Scientist: The target is the chemotaxis protein CheW from Eubacteriales: MSELQIVVFSLNNDLCGADTLQIKQIIKYQEVTKMPQMPEFVDGVVNLRGNVVPIINLNKRFSLGDTEITKKTKVLISEVDGQFIGYIVNDVYELMKLEEEEIEVLPDILRQAGNKYLKSVGKKGEKIISILDLSSILDRNELQTLKS

The starting design is an 85-residue minibinder: SPEETRERYLKEYADTLDEKKKIFEKLKGQFNEKVREELEILLNGNEEVLEYAKGEKDPRISAVIAKSLMLALDTSFKEIVALNN

In silico complex, binder last:
Amino acid sequence: MSELQIVVFSLNNDLCGADTLQIKQIIKYQEVTKMPQMPEFVDGVVNLRGNVVPIINLNKRFSLGDTEITKKTKVLISEVDGQFIGYIVNDVYELMKLEEEEIEVLPDILRQAGNKYLKSVGKKGEKIISILDLSSILDRNELQTLKS
Amino acid sequence: SPEETRERYLKEYADTLDEKKKIFEKLKGQFNEKVREELEILLNGNEEVLEYAKGEKDPRISAVIAKSLMLALDTSFKEIVALNN
Repeated sequence: MSELQIVVFSLNNDLCGADTLQIKQIIKYQEVTKMPQMPEFVDGVVNLRGNVVPIINLNKRFSLGDTEITKKTKVLISEVDGQFIGYIVNDVYELMKLEEEEIEVLPDILRQAGNKYLKSVGKKGEKIISILDLSSILDRNELQTLKS
Repeated sequence: SPEETRERYLKEYADTLDEKKKIFEKLKGQFNEKVREELEILLNGNEEVLEYAKGEKDPRISAVIAKSLMLALDTSFKEIVALNN
């Protein structure tokens, strides 16, 4: 297996990561425009250089409760099925490179049991990092809803 | 401690799974066939994941798996039930 480079961020005091290849851009939180009839975990949309980008509140998506928007709040911009999606995270810490030995890849049974979020677990020193698959956070129906 | 966190999250995961199984058994006659089938697959799969998490040697990784899969279970259960209206 090749090495993995991740962006390390916080989500409700948990240390998380995502493959840098899934992240087009990291921006500061911007006030969103609310959209009617969107799921509760969609905070709204922003206009990013002419693109309407839906902004997903990961704390709400994962039922972690409400967290405050602060000066540290960041948005990870990803492209999923040709559509830009923004994911709100509590803070972004660093880029980290993980070797094969530092990654525990989780078996397919976790995915078949409804696990759409946790791809693997990174181990670097004392840090344990939940590595998420940003392309799997929304299902096809949810992506289609956001497209409209 | 890592072991205490592991035991707490494993218990919370097991309790959540048990709660969802009880809801499913109590209400399964009200679900359409597709929803029942999807919930059965979800619940059985999570039984396997719980056992996997218990078998994980590193308590920190076990705790992460338990917490993450408990949240995924809760979200997935709600989503599938919503398909029934």

Where does it sit?

Colleague: Every structure and outcome here comes from computation, with no measured affinities behind it. Binder helix 2 lays N46, V49 and Y52 against target P107, L110 and A113. On binder helix 3, I65 and L69 meet target L106 and L110, while R60 hydrogen-bonds to the backbone of target E126. Salt bridges link binder K67 to target D14, and binder E79 to target R61 and K116.

Scientist: What happens with the binder mutations E48L and A72F?

Colleague: The variant is predicted to bind about as tightly as the start, so neither is kept. On helix 3, A72 only grazes target G114 and N115, whereas phenylalanine reaches target F62, Y117 and L118. L48 stays peripheral on helix 2. Binder N46 loses its hydrogen bond to the backbone of target A113, which may cancel the gain in aromatic contact.

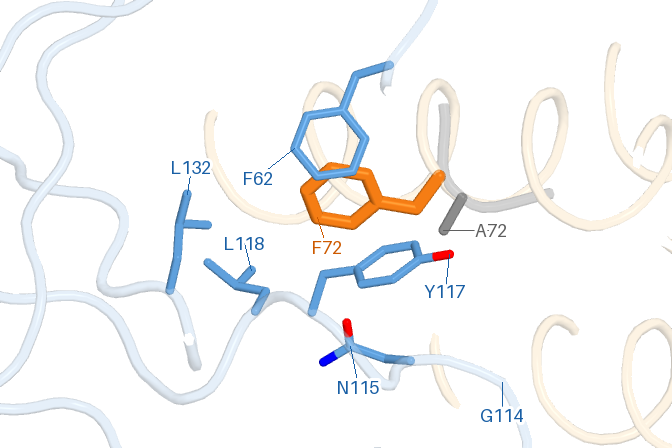
A72F, with the old side chain gray, the new one orange, and target residues including F62, Y117 and L118 blue. The close-ups each come from a single predicted structure, whose polar contacts are dashed; some don't hold up in repeat predictions, and the text doesn't count them.

Scientist: And G45A with T75I?

Colleague: That pair is predicted to bind far more tightly, giving the best design so far. On helix 2, glycine hardly reaches target A113, but alanine's methyl rests against target I109, Q112 and A113. On helix 3, isoleucine turns a marginal contact into packing with target F62 and S63. Both plausibly bury more nonpolar surface, and alanine also favors a helix, but their shares cannot be separated.

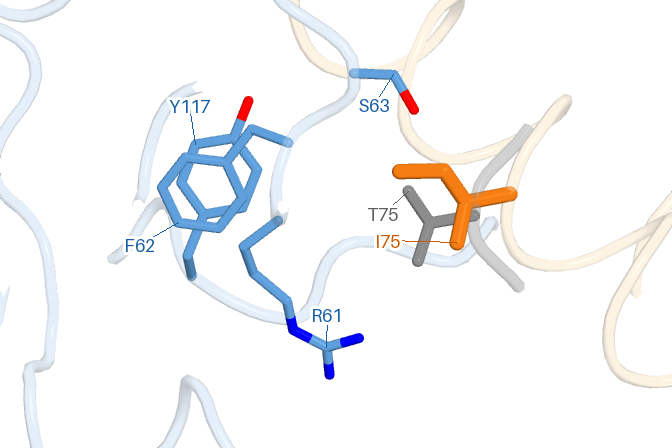
T75I beside target R61, F62, S63 and Y117.

Scientist: What about adding N46E and S68V?

Colleague: Predicted binding is far weaker, and both are dropped. Beforehand, binder N46 bonds to the target A113 backbone, and S68 on helix 3 skims target Y117 and L118. The variant has no reliable placement, so its contacts are unknown. Glutamate cannot donate a hydrogen bond as asparagine does, which may contribute.

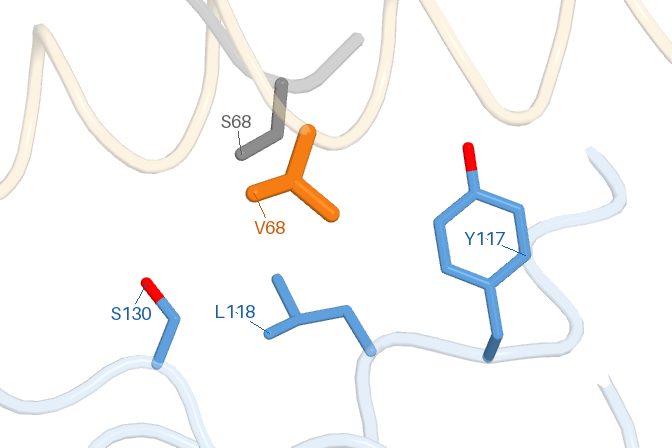
S68V near target Y117, L118 and S130.

Scientist: How do A45Y, Y52W and L69H fare?

Colleague: This variant is predicted to bind much more weakly and is set aside. The original residues touch the target stretch from P107 to N115. With no dependable complex to inspect, I can only suspect that the rings crowd it, particularly where binder A45 fits against target A113.

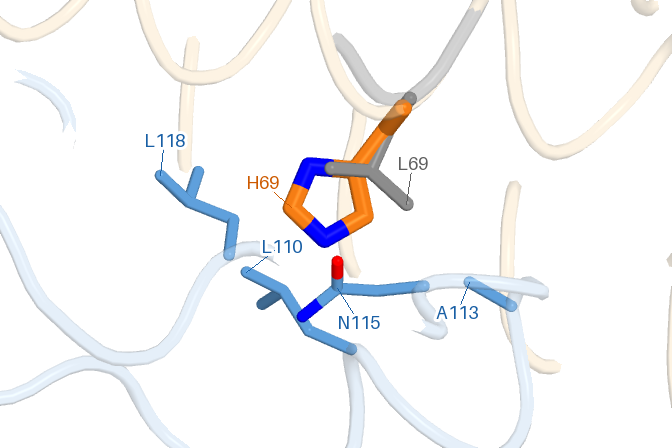
L69H, laid onto the earlier design's pose, with target L110, A113, N115 and L118.

Scientist: Suppose the mutations are V49E, E56H and A72Y.

Colleague: The binder is then expected to bind far more weakly, so none stays. V49 covers target I109, L110 and A113; glutamate keeps L110 and bonds to the target N115 backbone. H56, in a binder loop, replaces repulsion from target E104 with a hydrogen bond, and Y72 reaches target F62 and Y117. Yet the binder shifts, and its A45 leaves target I109 and Q112. Putting charge on a nonpolar patch may outweigh the gains.

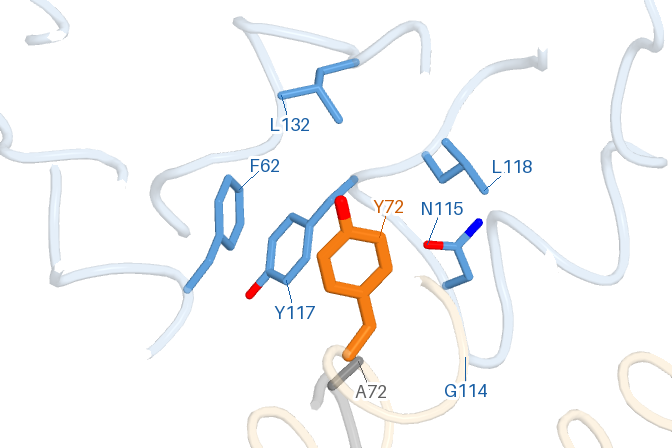
A72Y among target F62, N115, Y117 and L118.

Scientist: What do L42K and I65V do?

Colleague: They leave predicted binding essentially unchanged and are not carried forward. On helix 2, lysine retains leucine's contact with target A113 and adds a hydrogen bond to the target Q112 backbone. Valine, like isoleucine, meets target L106. An extra hydrogen bond need not pay, perhaps because water competes for it.

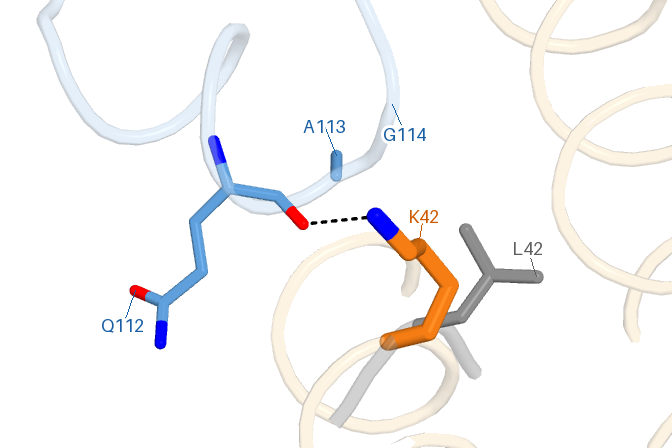
L42K next to target Q112, A113 and G114.

Scientist: And V49I alone?

Colleague: It is predicted to bind far more weakly, so valine stays. Isoleucine still touches target I109 and L110 but loses A113, while binder Y52 gains a hydrogen bond to target E104. Those changes hardly explain so large a drop, though the space may be too snug for another carbon.

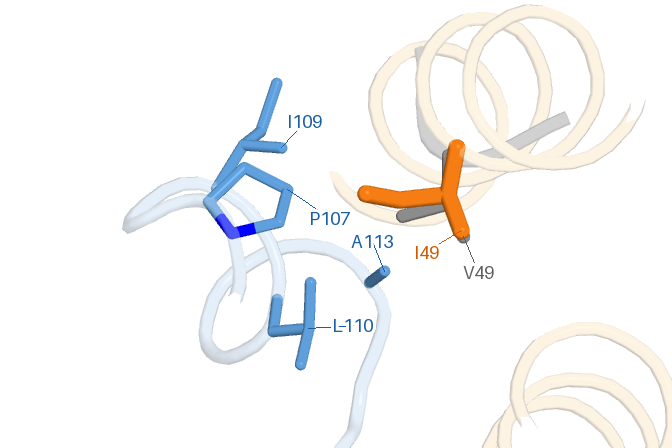
V49I facing target P107, I109, L110 and A113.

Scientist: How about E48R with R60K?

Colleague: Much weaker binding is predicted, and neither is retained. R48 keeps glutamate's contact with target I109 and bonds to target Q112. K60 still lies against target I128, but trades arginine's hydrogen bond to the target E126 backbone for a salt bridge with that residue. The backbone bond may position helix 3 better, though either mutation could be responsible.

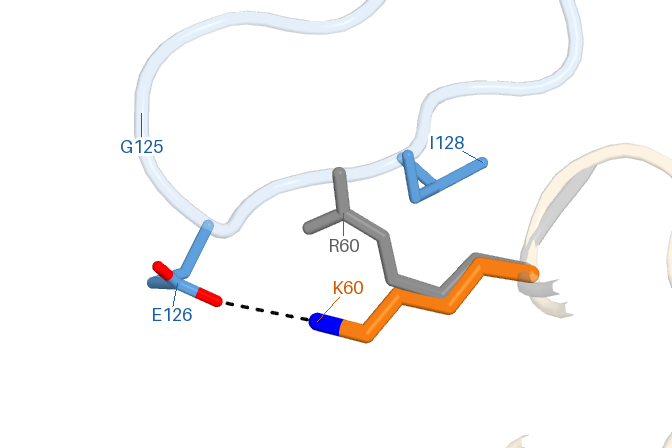
R60K beside target G125, E126 and I128.

Scientist: What comes of N46E, D58I and A72L?

Colleague: Together they are predicted to bind far more weakly, and all are discarded. Previously, binder loop residue D58 brushes target K123, and A72 sits against target G114. No convincing arrangement emerges afterward. N46E again accompanies this result, casting suspicion on the loss of asparagine's bond to target A113 without proving it.

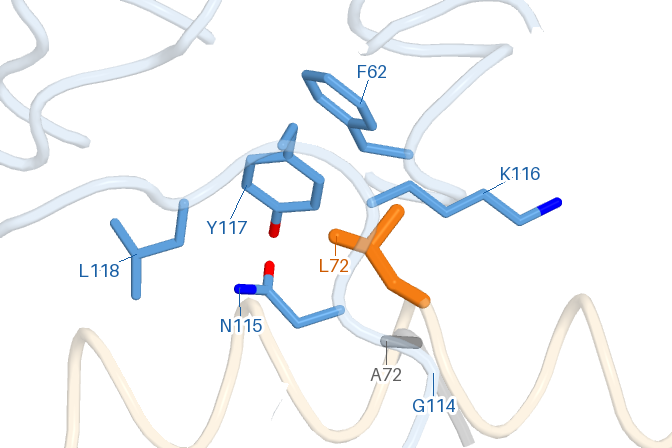
A72L, laid onto the earlier design's pose, near target F62, G114 and Y117.

Scientist: And E48P plus E79D?

Colleague: That variant is predicted to bind more weakly and is not kept. Proline preserves the contact with target I109 but may distort helix 2, where binder A45 loses that same partner. On helix 3, the shorter aspartate gives up the salt bridges to target R61 and K116 and lies near the target's acidic D139 and E142.

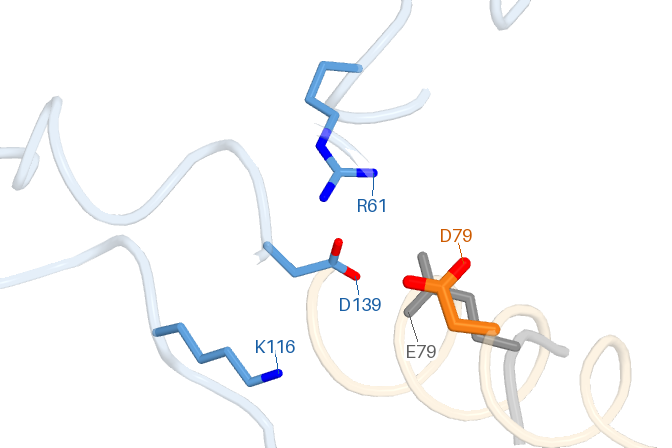
E79D with target R61, K116 and D139.

Scientist: What if A45H, R60V and I75S come together?

Colleague: The prediction is much weaker binding, with no trustworthy docking, so the best design so far stands. Histidine may crowd alanine's spot by target A113, valine's side chain cannot make arginine's bond to target E126, and serine offers target F62 less nonpolar surface than isoleucine. Any of these could matter.

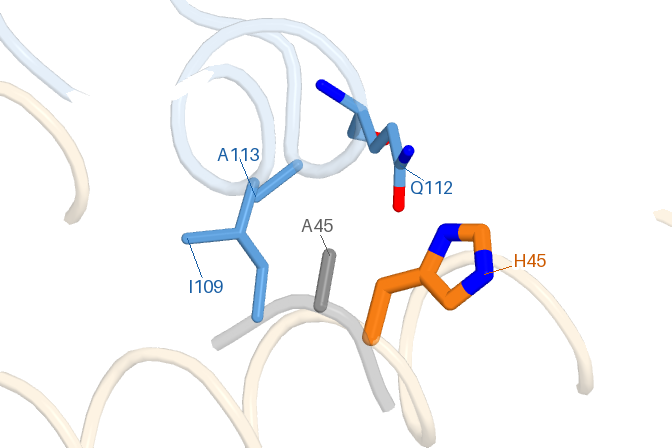
A45H near target I109, Q112 and A113.

Scientist: What does L69N do by itself?

Colleague: It is predicted to bind more tightly and becomes the best design so far. Leucine leans on target L110, A113 and N115. Asparagine hydrogen-bonds to N115 and the L110 backbone. Nearby, binder S68 also bonds to target N115, and binder V64 and I65 meet target L118 and L110. Some contacts go, including binder E79's bridge to target K116, but satisfying these polar groups appears to seat helix 3 better.

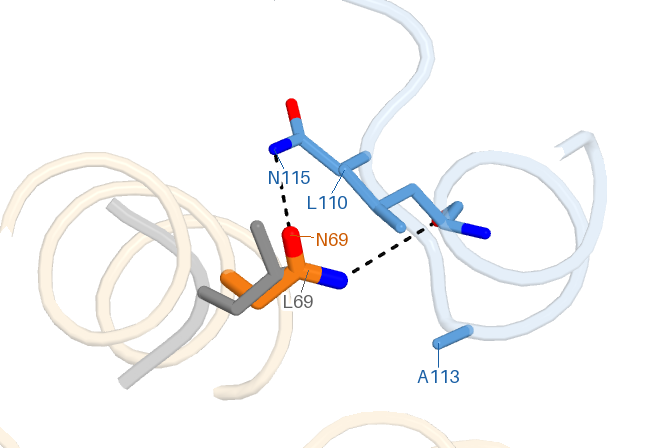
L69N beside target L110, A113 and N115.

Scientist: And N46Q on that design?

Colleague: Binding is predicted to be far weaker, so asparagine remains. Glutamine keeps the bond to the target A113 backbone, but binder V49 loses A113, and binder N69 loses its bond to target L110. The longer side chain seemingly preserves its own contact at its neighbors' expense.

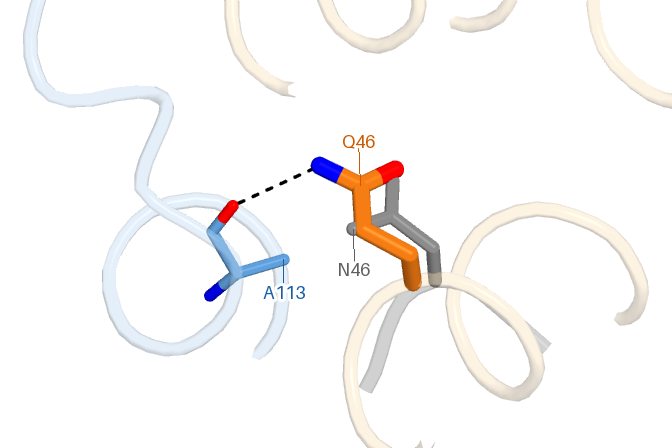
N46Q next to target A113.

Scientist: What about reversing a charge with E79K?

Colleague: Predicted binding is about the same, and glutamate is retained. E79 pairs with target R61 while lying near target D139 and E142. Lysine pairs with those acids but lies near target R61 and K116. On this mixed surface, attraction and repulsion probably just trade places.

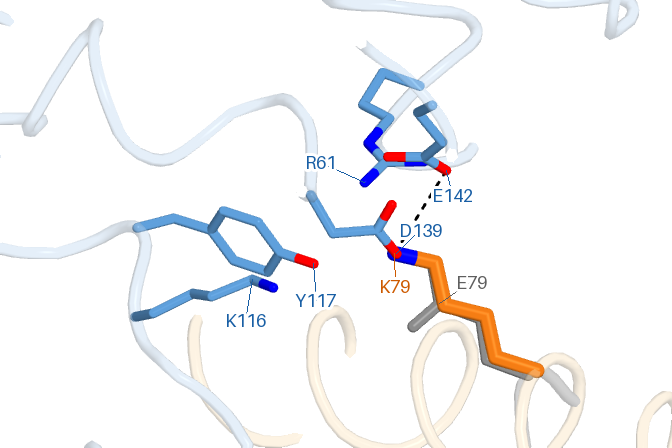
E79K among target R61, K116, D139 and E142.

Scientist: How do A45E, N46F and V64E turn out?

Colleague: They are predicted to make the design bind much more weakly, and none survives. No credible complex remains to explain it. Plausibly, charge suits neither A45's place against target A113 nor V64's against target L118, and phenylalanine cannot supply N46's hydrogen bond.

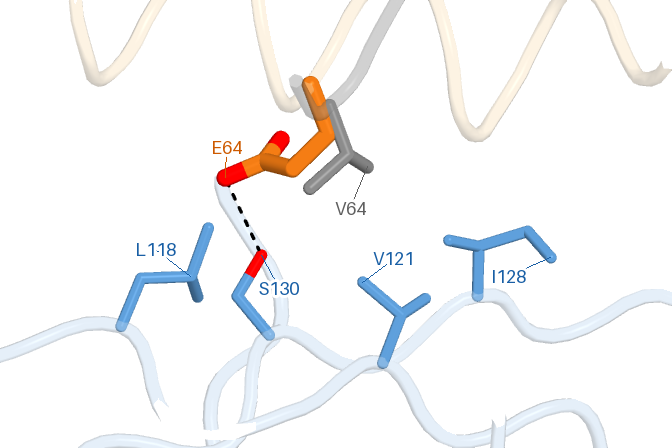
V64E near target L118, V121, I128 and S130.

Scientist: And K20Y, S68T and N69T?

Colleague: This variant is predicted to bind more tightly, so all three enter the best design so far. Both threonines keep their predecessors' hydrogen bonds to target N115, although position 69 loses the bond to target L110. Binder A45 regains target I109. Position 20, on helix 1, has no lasting target contact before or after. Threonine's branch may hold the hydroxyls more firmly, but no mutation is isolated here.

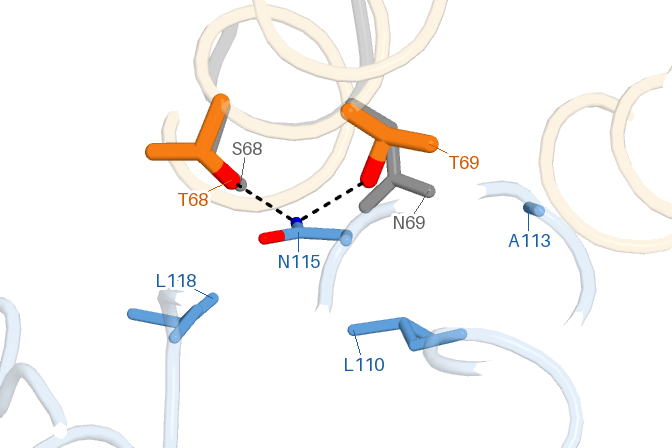
N69T and S68T with target L110, A113, N115 and L118.

Scientist: What follows from T68L and T69A?

Colleague: Far weaker binding is predicted, so the threonines stay. Leucine reaches target L118 and alanine scarcely meets target L110 and N115, while the hydrogen bonds to N115 disappear. Binder V64 and A72 also lose target L118 and Y117. Nonpolar contact apparently cannot replace that polar pairing.

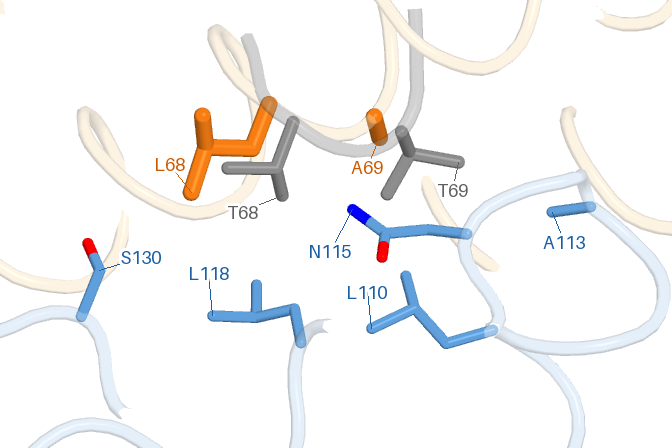
T68L and T69A beside target L110, N115 and L118.

Scientist: What about T68Q?

Colleague: It is predicted to bind more weakly and is dropped. Glutamine abandons target N115 to bond with target S130 and rest on L118. Again binder V64 and A72 lose target L118 and Y117, suggesting that length matters here as well as polarity.

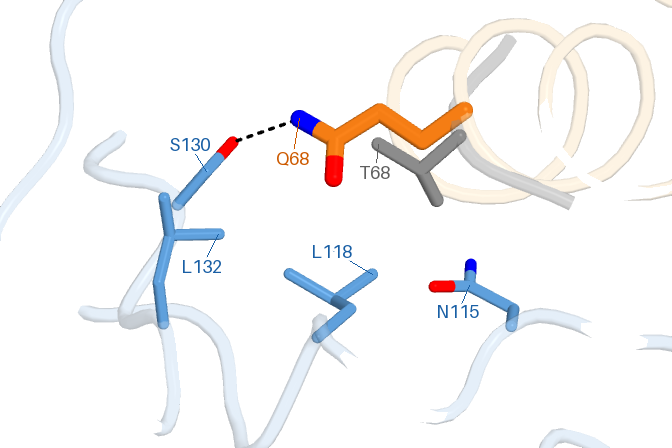
T68Q near target N115, L118, S130 and L132.

Scientist: And L83N?

Colleague: The variant is predicted to bind about equally well, and leucine stays. Near the end of helix 3, neither side chain consistently touches the target, which probably explains the indifference.

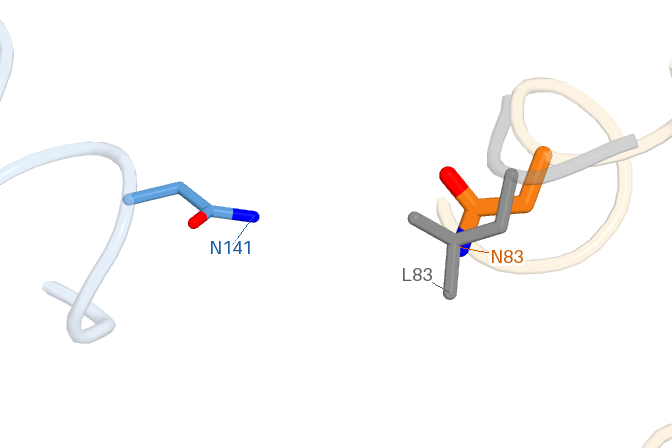
L83N with target N141.

Scientist: Which design is best overall?

Colleague: The one carrying K20Y, G45A, S68T, L69T and T75I, which is predicted to bind far more tightly than the start, with a confidently modelled interface: SPEETRERYLKEYADTLDEYKKIFEKLKGQFNEKVREELEILLNANEEVLEYAKGEKDPRISAVIAKTTMLALDISFKEIVALNN

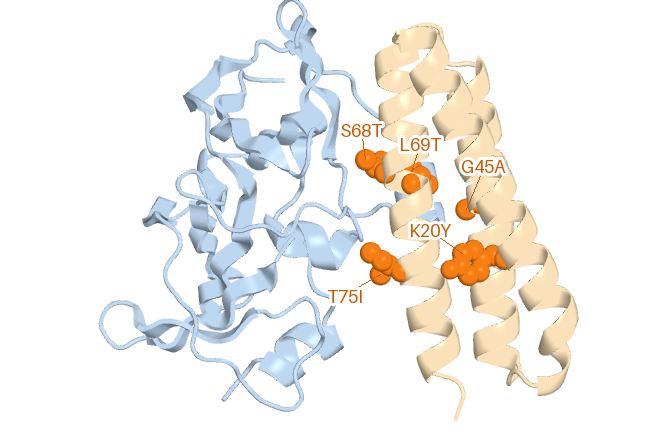
The whole final complex, with the target pale blue, the binder pale orange and side chains that differ from the start as orange spheres.

Scientist: So what does this target want from a binder?

Colleague: The predictions favor a close fit of helix 2 against target I109, L110 and A113, with alanine at binder position 45, valine at 49, and asparagine at 46 bonding to the target backbone. Even one extra carbon at 46 or 49 is strongly disfavored.

On helix 3, they favor short polar side chains at 68 and 69 that hydrogen-bond to target N115, flanked by nonpolar V64 against target L118 and I75 against target F62 and Y117. Binder R60's bond to the target E126 backbone looks worth preserving, though the evidence for 45, 60, 64 and 75 comes only from combined mutations. Binder position 79 tolerates either charge, and 83 seems to matter little.

They argue against bulk at 45, longer side chains at 68, charge on the nonpolar patches, and leaving target N115 without a polar partner.